# Substitutions in a nanobody directed at a Frankia protein

The target was a putative transcriptional regulator from Frankia: MSRKNAHHHGEAASESDADSAAGVQRVRERLRAIRQLRGLTQQQVADRCGLTRTAVTDLESGRRRDISLGQALIIASALDVDLGRLLDPEPLDIVLARVQ

The starting nanobody, numbered sequentially along its chain, was: QVQLVESGGGLVQPRGSLRLSCAASGFTFSDRNYSWYRQAPGKEREMVSTIFSNIGLSNYSDSVKGRFTISRDNAKNTVYLHMNSLKPEDTAVYYCNAWTRFSDPWGQGTQVTVSS

Modelled complex:
């Protein structure tokens, strides 16, 4: 029981925070998987996005917690994939088969 | 033949301007993303700017932001790099790159020299 009842917004906020974290983790995993599928290095993706390689590695490793919409659009373009594939709720292996 | 030909480089004084051109042939021009890179002697090649075909956005390295502008002209199959407020640090060979997930052709480069 994280906090007080009705104001135990924590349960709802914790579930909302957990849902957001899961969503960001899904995007992160797909970025890495699609990059590897297409034979691109982190430096190559960084160059295409106008980011440093460190920014890409931090994003893939989870050191960076959030991904802005603008960054997601740019990274999807750098991977030559529709943004919807980063957000697709299907299992990763299904998504990878579709982006090949 | 897939080709990218850069032009417009030259010698320029500090705070001067140049416009580089990248003429593309042998592929569908509008379906690709375009990047400019540069490489100074003894340094690694670095990204300067990218223009994305499918989202209409352009990105710039911090070192050129506010001074350089990337654009394209689909009717002429040409990508431009408009360079203003040039500095000696901008001296490099500038390369055009056109890329998709299937191919990543590069031009041969054009020299830009900013006198010190």
């Amino acid at each position: 029981m994280s906090r007080k009842n009705a104001h135990h917004h924590g349960e709802a906020a914790s579930e909302s925070d957990a849902d957001s974290a899961a969503g960001v983790q899904r995007v992160r995993e797909r970025l890495r998987a699609i990059r590897q599928l297409r034979g691109l290095t982190q430096q190559q993706v960084a160059d295409r996005c106008g980011l440093t390689r460190t920014a890409v590695t931090d994003l893939e490793s989870g050191r960076r917690r959030d991904i802005s919409l603008g960054q997601a659009l740019i990274i999807a373009s750098a991977l030559d994939v529709d943004l919807g594939r980063l957000l697709d709720p299907e299992p990763l292996d299904i998504v990878l088969a579709r982006v090949q | 033949q897939v080709q990218l030909v850069e032009s417009g480089g030259g010698l320029v004084q500090p705070r001067g301007s140049l416009r580089l051109s990248c003429a593309a042939s042998g592929f569908t021009f509008s379906d690709r993303n375009y990047s400019w890179y540069r490489q100074a002697p003894g340094k690694e090649r670095e990204m300067v700017s990218t223009i994305f075909s499918n989202i209409g956005l352009s990105n710039y390295s911090d070192s050129v932001k506010g001074r350089f502008t990337i654009s394209r002209d689909n009717a002429k199959n040409t990508v431009y790099l408009h360079m203003n407020s040039l500095k000696p640090e901008d001296t490099a060979v500038y390369y055009c790159n056109a890329w998709t997930r299937f191919s990543d052709p590069w031009g041969q480069g054009t020299q830009v020299t900013v006198s010190s």

All structures and binding outcomes described here came from computational prediction, and none was measured.

Mutant 1. The paired CDR2 substitutions F52N and I55F left predicted affinity about the same. Binder Phe52 had rested against the target's helical residues Ile74 and Ser77, and binder Ile55 against Leu73 and Ile74. Both replacements lost Ile74 while keeping their other partner. The binder's Leu57 now met Ile74, which may have compensated. The starting sequence remained the working design.

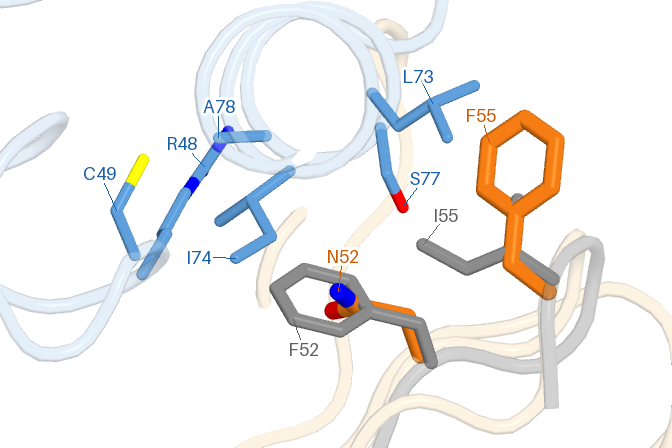
F52N and I55F near target Leu73, Ile74 and Ser77, with old side chains in gray, new ones in orange and target residues in blue. Here and below, any dashes link polar atoms that lie close in one sampled model; some don't hold up in repeat predictions, and the text doesn't count them.

Mutant 2. With N33Q in CDR1, predicted binding was weaker. Binder Asn33 had only grazed target Ser77, yet the glutamine mutant could not be placed reliably on the target. Glutamine carries the same amide one methylene farther out, so side-chain length may have mattered here.

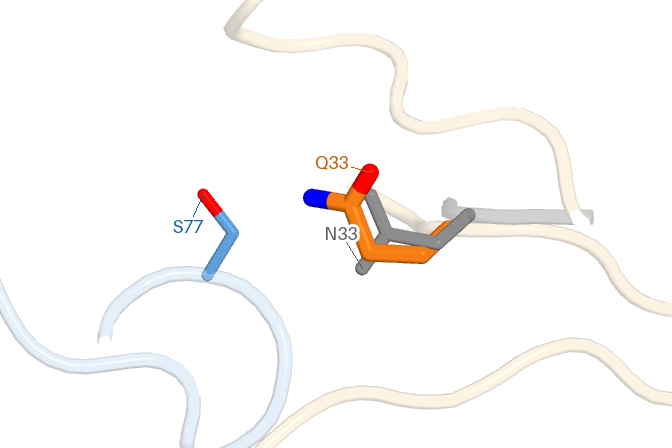
N33Q beside target Ser77.

Mutant 3. N33D, at the same position, lowered predicted affinity and gave no dependable model of the complex. Aspartate is close to asparagine in size, but it is negatively charged and its side chain cannot donate a hydrogen bond. Together with the glutamine result, this suggested a preference for a short, neutral amide near target Ser77.

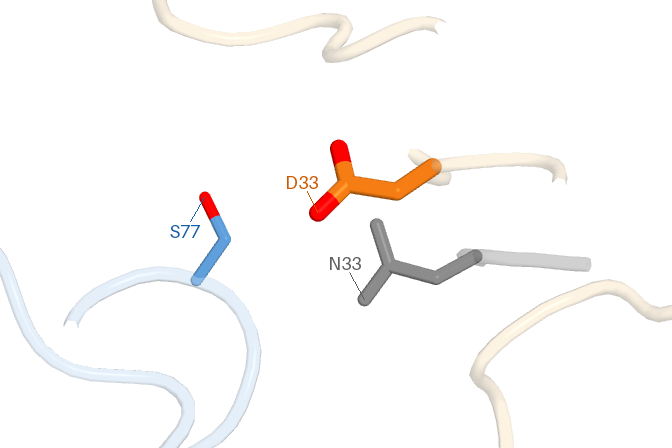
N33D with target Ser77.

Mutant 4. Predicted binding weakened after R101Y in CDR3. Binder Arg101 had lain against target Arg38 and Asp80, hydrogen bonding through its own backbone to Asp80 and also bonding to the backbone of target Val99. Tyrosine removed a positive charge close to Arg38, but the binding orientation became uncertain. Arginine's reach and polar contacts probably outweighed any repulsion.

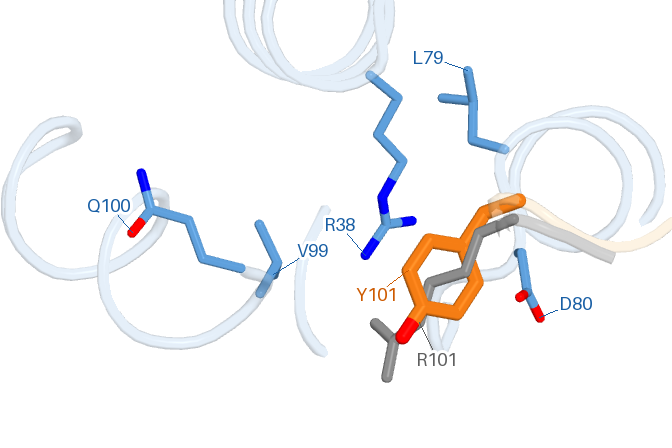
R101Y overlaid on the earlier design's pose, near target Arg38, Asp80, Val99 and Gln100.

Mutant 5. Combining F52E with I55H gave lower predicted affinity. The binder's Phe52 and Ile55 had together covered target Leu73 and Ile74, and no convincing arrangement emerged for their replacements. Charged or polar groups are costly to strip of water against such a nonpolar patch, which was a plausible cause, although the effects of the two substitutions could not be separated.

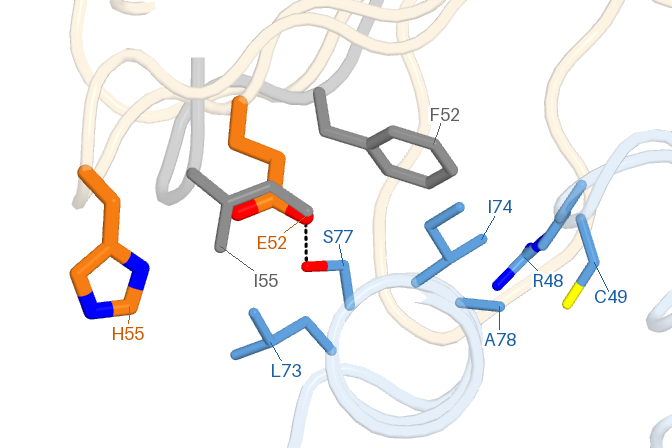
F52E and I55H near target Leu73, Ile74 and Ser77.

Mutant 6. The CDR3 substitution D104W made predicted binding weaker. Binder Asp104 had made only marginal contact with target Arg48, and the tryptophan mutant had no trustworthy placement. Losing a negative charge near that arginine, adding a bulky ring, or both could have been responsible. The working design was still the starting sequence.

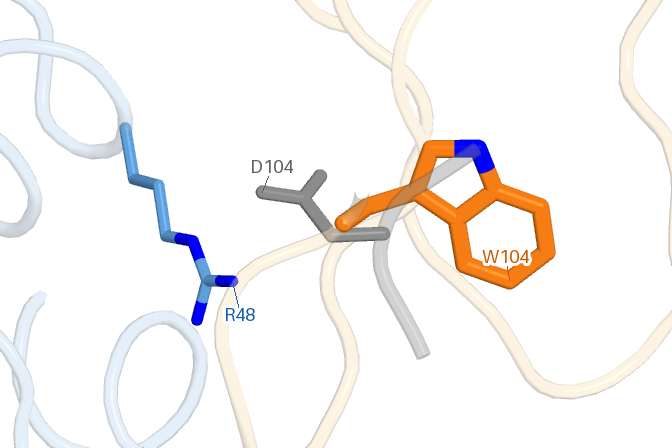
D104W beside target Arg48.

Mutant 7. T100N in CDR3 produced much higher predicted affinity. Binder Thr100 had brushed target Arg48 and Asp80, and Asn100 merely brushed Asp80, so its own contacts did not explain the gain. Elsewhere, binder Asp104 formed a salt bridge with target Arg48, binder Asn33 hydrogen bonded to the backbone of target Ser77, and binder Leu57 met target Ile74, although binder Met47 left target Gly50. Asparagine may have favored a loop shape that seated the whole interface better. T100N entered the working design.

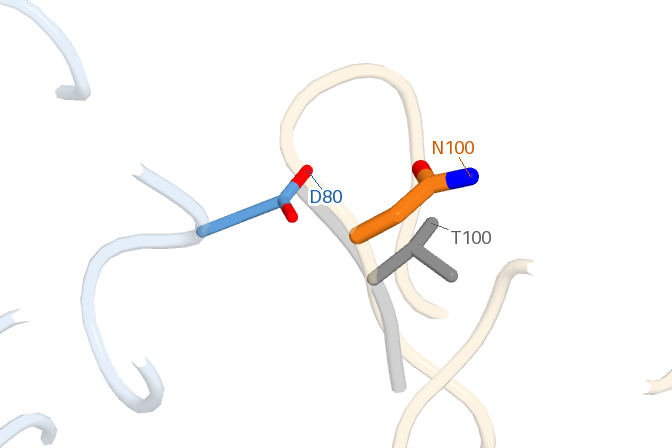
T100N near target Asp80.

Mutant 8. Adding F52Y and L57M in CDR2 strengthened predicted binding. Binder Tyr52 kept the phenylalanine's contacts with target Ile74 and Ser77, gave up Ala78 and gained a hydrogen bond to the backbone of target Arg48. Binder Met57 lay against Ile74 as leucine had. Binder Trp99 also gained a bond to the Ser77 backbone, while binder Thr50 lost its bond to the Arg48 backbone. The tyrosine hydroxyl offered a plausible explanation, but neither substitution was tested alone. Both were carried forward.

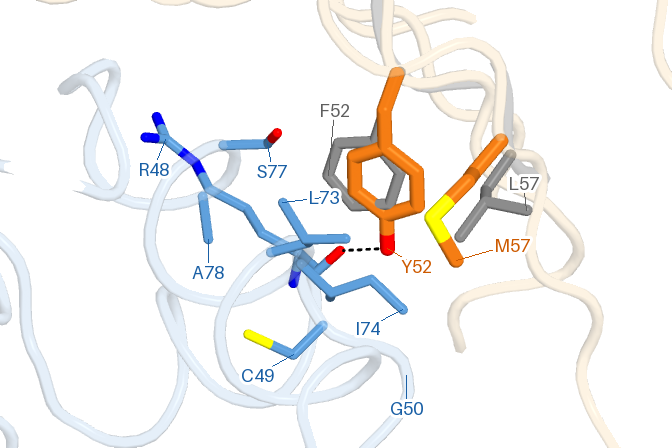
F52Y and L57M among target Arg48, Ile74, Ser77 and Ala78.

Mutant 9. Predicted affinity was far lower with Y52R and N100S. Binder Arg52 hydrogen bonded to the backbones of target Arg48 and Ile74 but lost the ring's packing against Ile74. Binder Ser100, like asparagine, scarcely reached target Asp80. Despite new contacts with target Asp47 and Gly50, the binder lost the hydrogen bonds from Asn33 to target Ser77 and from Asn59 to target Cys49, and its Ile55 left target Leu73. This mutant alone could not show which substitution caused the rearrangement.

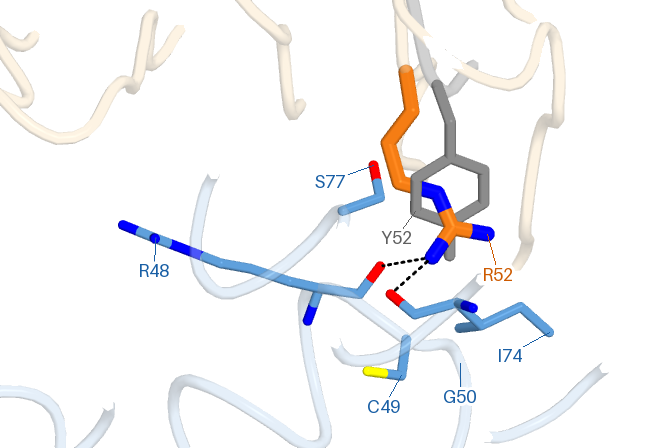
Y52R near target Arg48, Ile74 and Ser77.

Mutant 10. N33G together with N100V gave much weaker predicted binding, and the complex could not be modelled reliably. Glycine removed the side chain of binder Asn33, a residue that had bonded to the backbone of target Ser77. Valine restored a branched, threonine-like shape at binder position 100. Either change might have undone the gains that accompanied T100N.

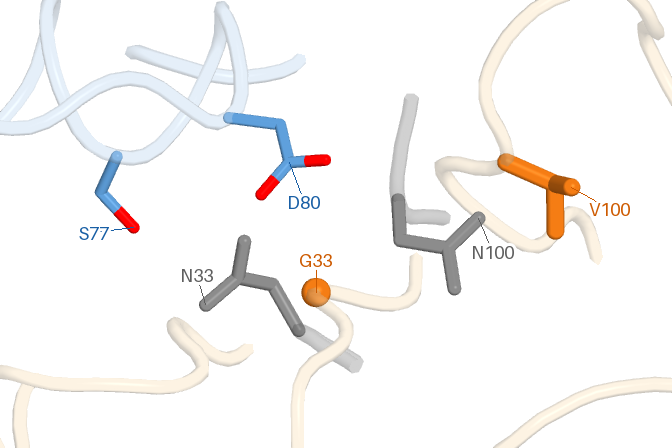
N33G and N100V with target Ser77 and Asp80.

Mutant 11. W99M in CDR3 sharply lowered predicted affinity. Binder Met99 still lay against target Arg48 and Ala78, but it lacked the tryptophan's hydrogen bonds to the backbones of target Ser77 and Ala78. The backbone bond from binder Arg101 to target Asp80 also disappeared, and new bonds from binder Asn33 and Asn54 to Ser77 did not compensate. Nonpolar contact alone appeared insufficient where tryptophan had supplied a rigid ring and a hydrogen-bond donor.

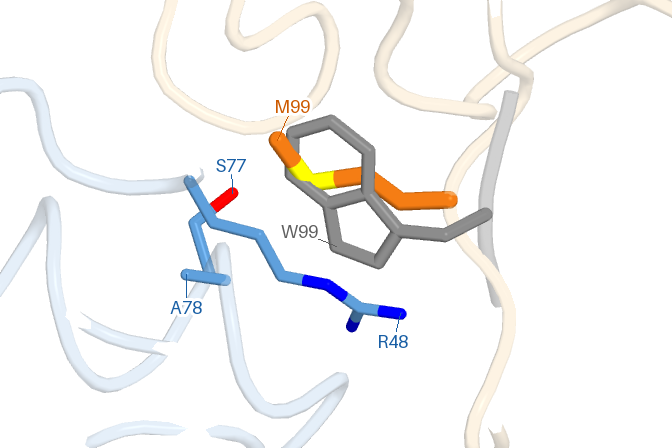
W99M among target Arg48, Ser77 and Ala78.

Mutant 12. After Y52W, predicted binding was far weaker, with no well-defined complex. Binder Tyr52 had fitted against target Ile74 and Ser77 while bonding to the backbone of target Arg48. Tryptophan is also aromatic, but it is broader and lacks the hydroxyl, so it probably could not reproduce that fit.

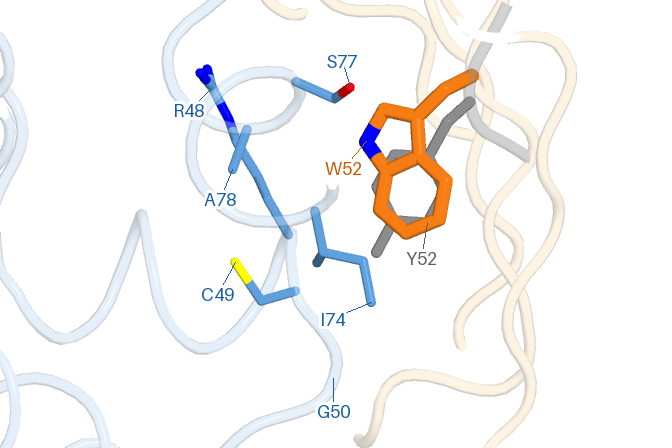
Y52W near target Arg48, Ile74, Ser77 and Ala78.

Mutant 13. Pairing Y52R with R101K resulted in much lower predicted affinity. Binder Lys101 preserved the arginine's contacts with target Arg38 and Asp80. Binder Arg52 bonded to the backbones of target Arg48 and Ile74 and kept contact with Ile74, but lost Ser77. The surrounding gains and losses matched those of mutant 9, including the losses at binder Asn33, Ile55 and Asn59. This recurrence implicated the shared Y52R, though it was never tested alone.

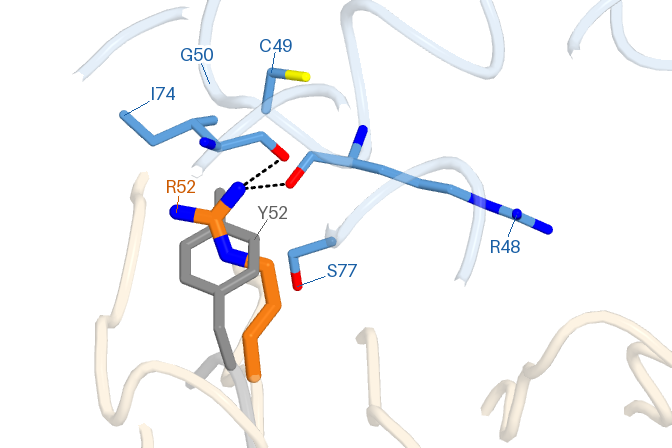
Y52R with target Arg48, Cys49, Ile74 and Ser77.

Mutant 14. N59Q in CDR2 made little difference to predicted binding. Binder Asn59 had hydrogen bonded to the backbone of target Cys49, whereas the longer Gln59 leaned against target Ile74. The exchange appeared roughly even, and the working design kept asparagine.

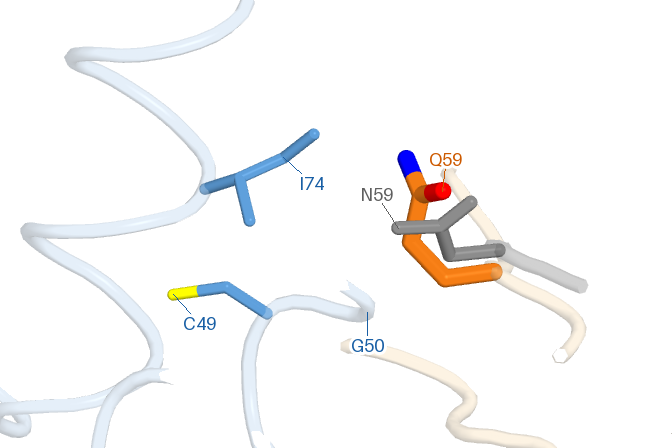
N59Q near target Cys49, Gly50 and Ile74.

Mutant 15. Predicted affinity was essentially unchanged by N100D. Binder Asn100 had only skimmed target Asp80, and aspartate placed a like charge near it without an evident penalty. The shape shared by asparagine and aspartate therefore seemed more important here than charge. Asn100 was retained.

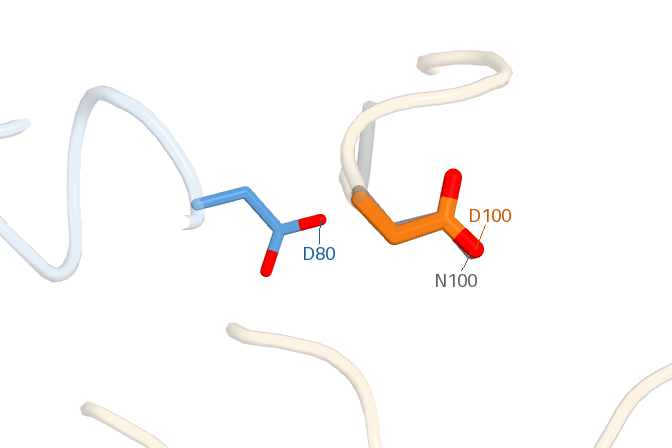
N100D beside target Asp80.

Mutant 16. With T50V in CDR2, predicted binding became stronger. Binder Thr50 had lightly touched target Asp47 and Arg48, and Val50 lightly touched only Arg48, so the contacts offered no direct explanation. Threonine had, however, lost its hydrogen bond to the target in mutant 8. Exchanging its hydroxyl for a methyl group may have removed an unsatisfied polar group while preserving shape. T50V joined the working design.

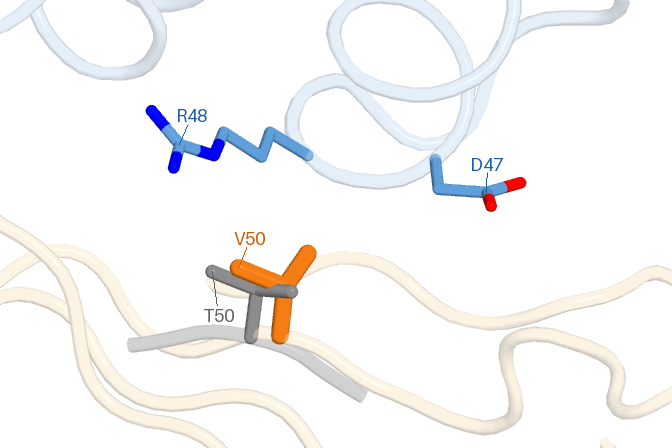
T50V near target Asp47 and Arg48.

Mutant 17. V50E made predicted affinity much lower and left the binder's placement unresolved. Binder Val50 had sat just within reach of target Arg48. Although glutamate can pair with arginine, here its longer, charged side chain may have been crowded, partly buried or repelled by target Asp47. Valine stayed.

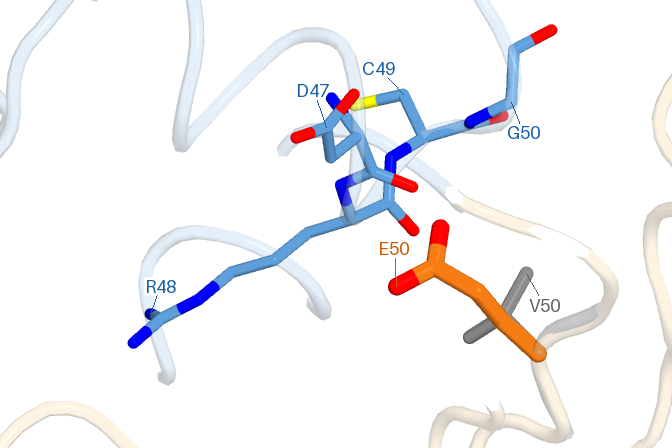
V50E overlaid on the earlier design's pose, with target Asp47, Arg48, Cys49 and Gly50.

Mutant 18. N100G weakened predicted binding. Binder Gly100 remained in marginal contact with target Asp80, but binder Asn33 and Trp99 lost their bonds to the backbones of target Ser77 and Ala78, respectively, and binder Arg101 left target Arg38. A new hydrogen bond from binder Tyr37 to target Asp47 and packing of Trp99 against Ser77 did not offset this. Glycine's flexibility may have loosened CDR3, consistent with a loop-shaping role for Asn100, which was kept.

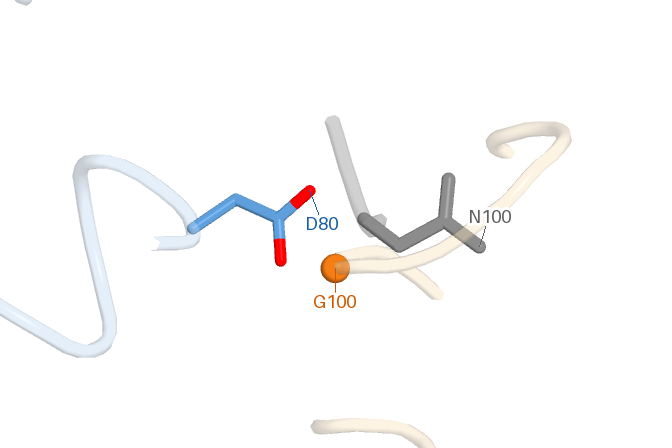
N100G with target Asp80.

The best design overall was mutant 16, which carried T50V, F52Y, L57M and T100N. Its predicted binding was much stronger than that of the starting nanobody, and its interface was modelled with confidence.

Its sequence was: QVQLVESGGGLVQPRGSLRLSCAASGFTFSDRNYSWYRQAPGKEREMVSVIYSNIGMSNYSDSVKGRFTISRDNAKNTVYLHMNSLKPEDTAVYYCNAWNRFSDPWGQGTQVTVSS

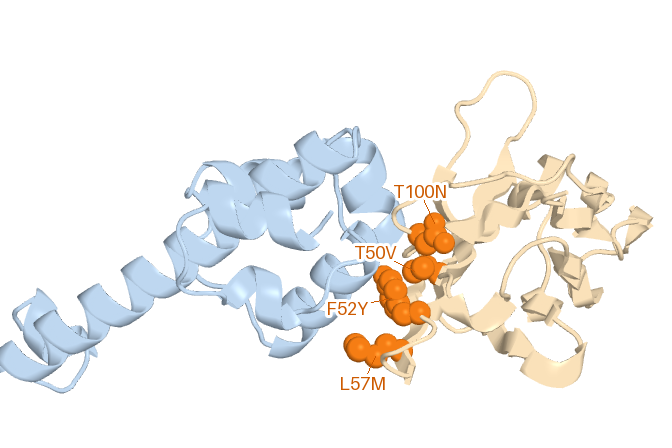
The whole final complex, with the target in pale blue, the binder in pale orange and the side chains that differ from the start as orange spheres.

Against this target, the predictions favored a binder that combined nonpolar packing with hydrogen bonds to the target backbone. Binder Tyr52 and Trp99 did both, with Tyr52 bonding to target Arg48 and Cys49 and Trp99 to target Ser77 and Ala78. The binder's hydrophobic Ile55 and Met57 covered the patch formed by target Leu73 and Ile74, while framework Tyr37 and Met47 rested against target Asp47. Around them, the favored binder side chains were a short neutral amide at 33 for target Ser77, a long basic residue at 101 beside target Asp80, and an acid at 104 for target Arg48.

Binder positions with little direct contact also mattered: the predictions favored asparagine or aspartate at 100 and a small nonpolar valine at 50. Position 59 accepted either asparagine or glutamine. Disfavored binder residues were glutamine or aspartate at 33, glutamate at 50, tryptophan at 52, methionine at 99, threonine or glycine at 100, tyrosine at 101 and tryptophan at 104. A charge at 52 also appeared worth avoiding, although that evidence came only from paired substitutions.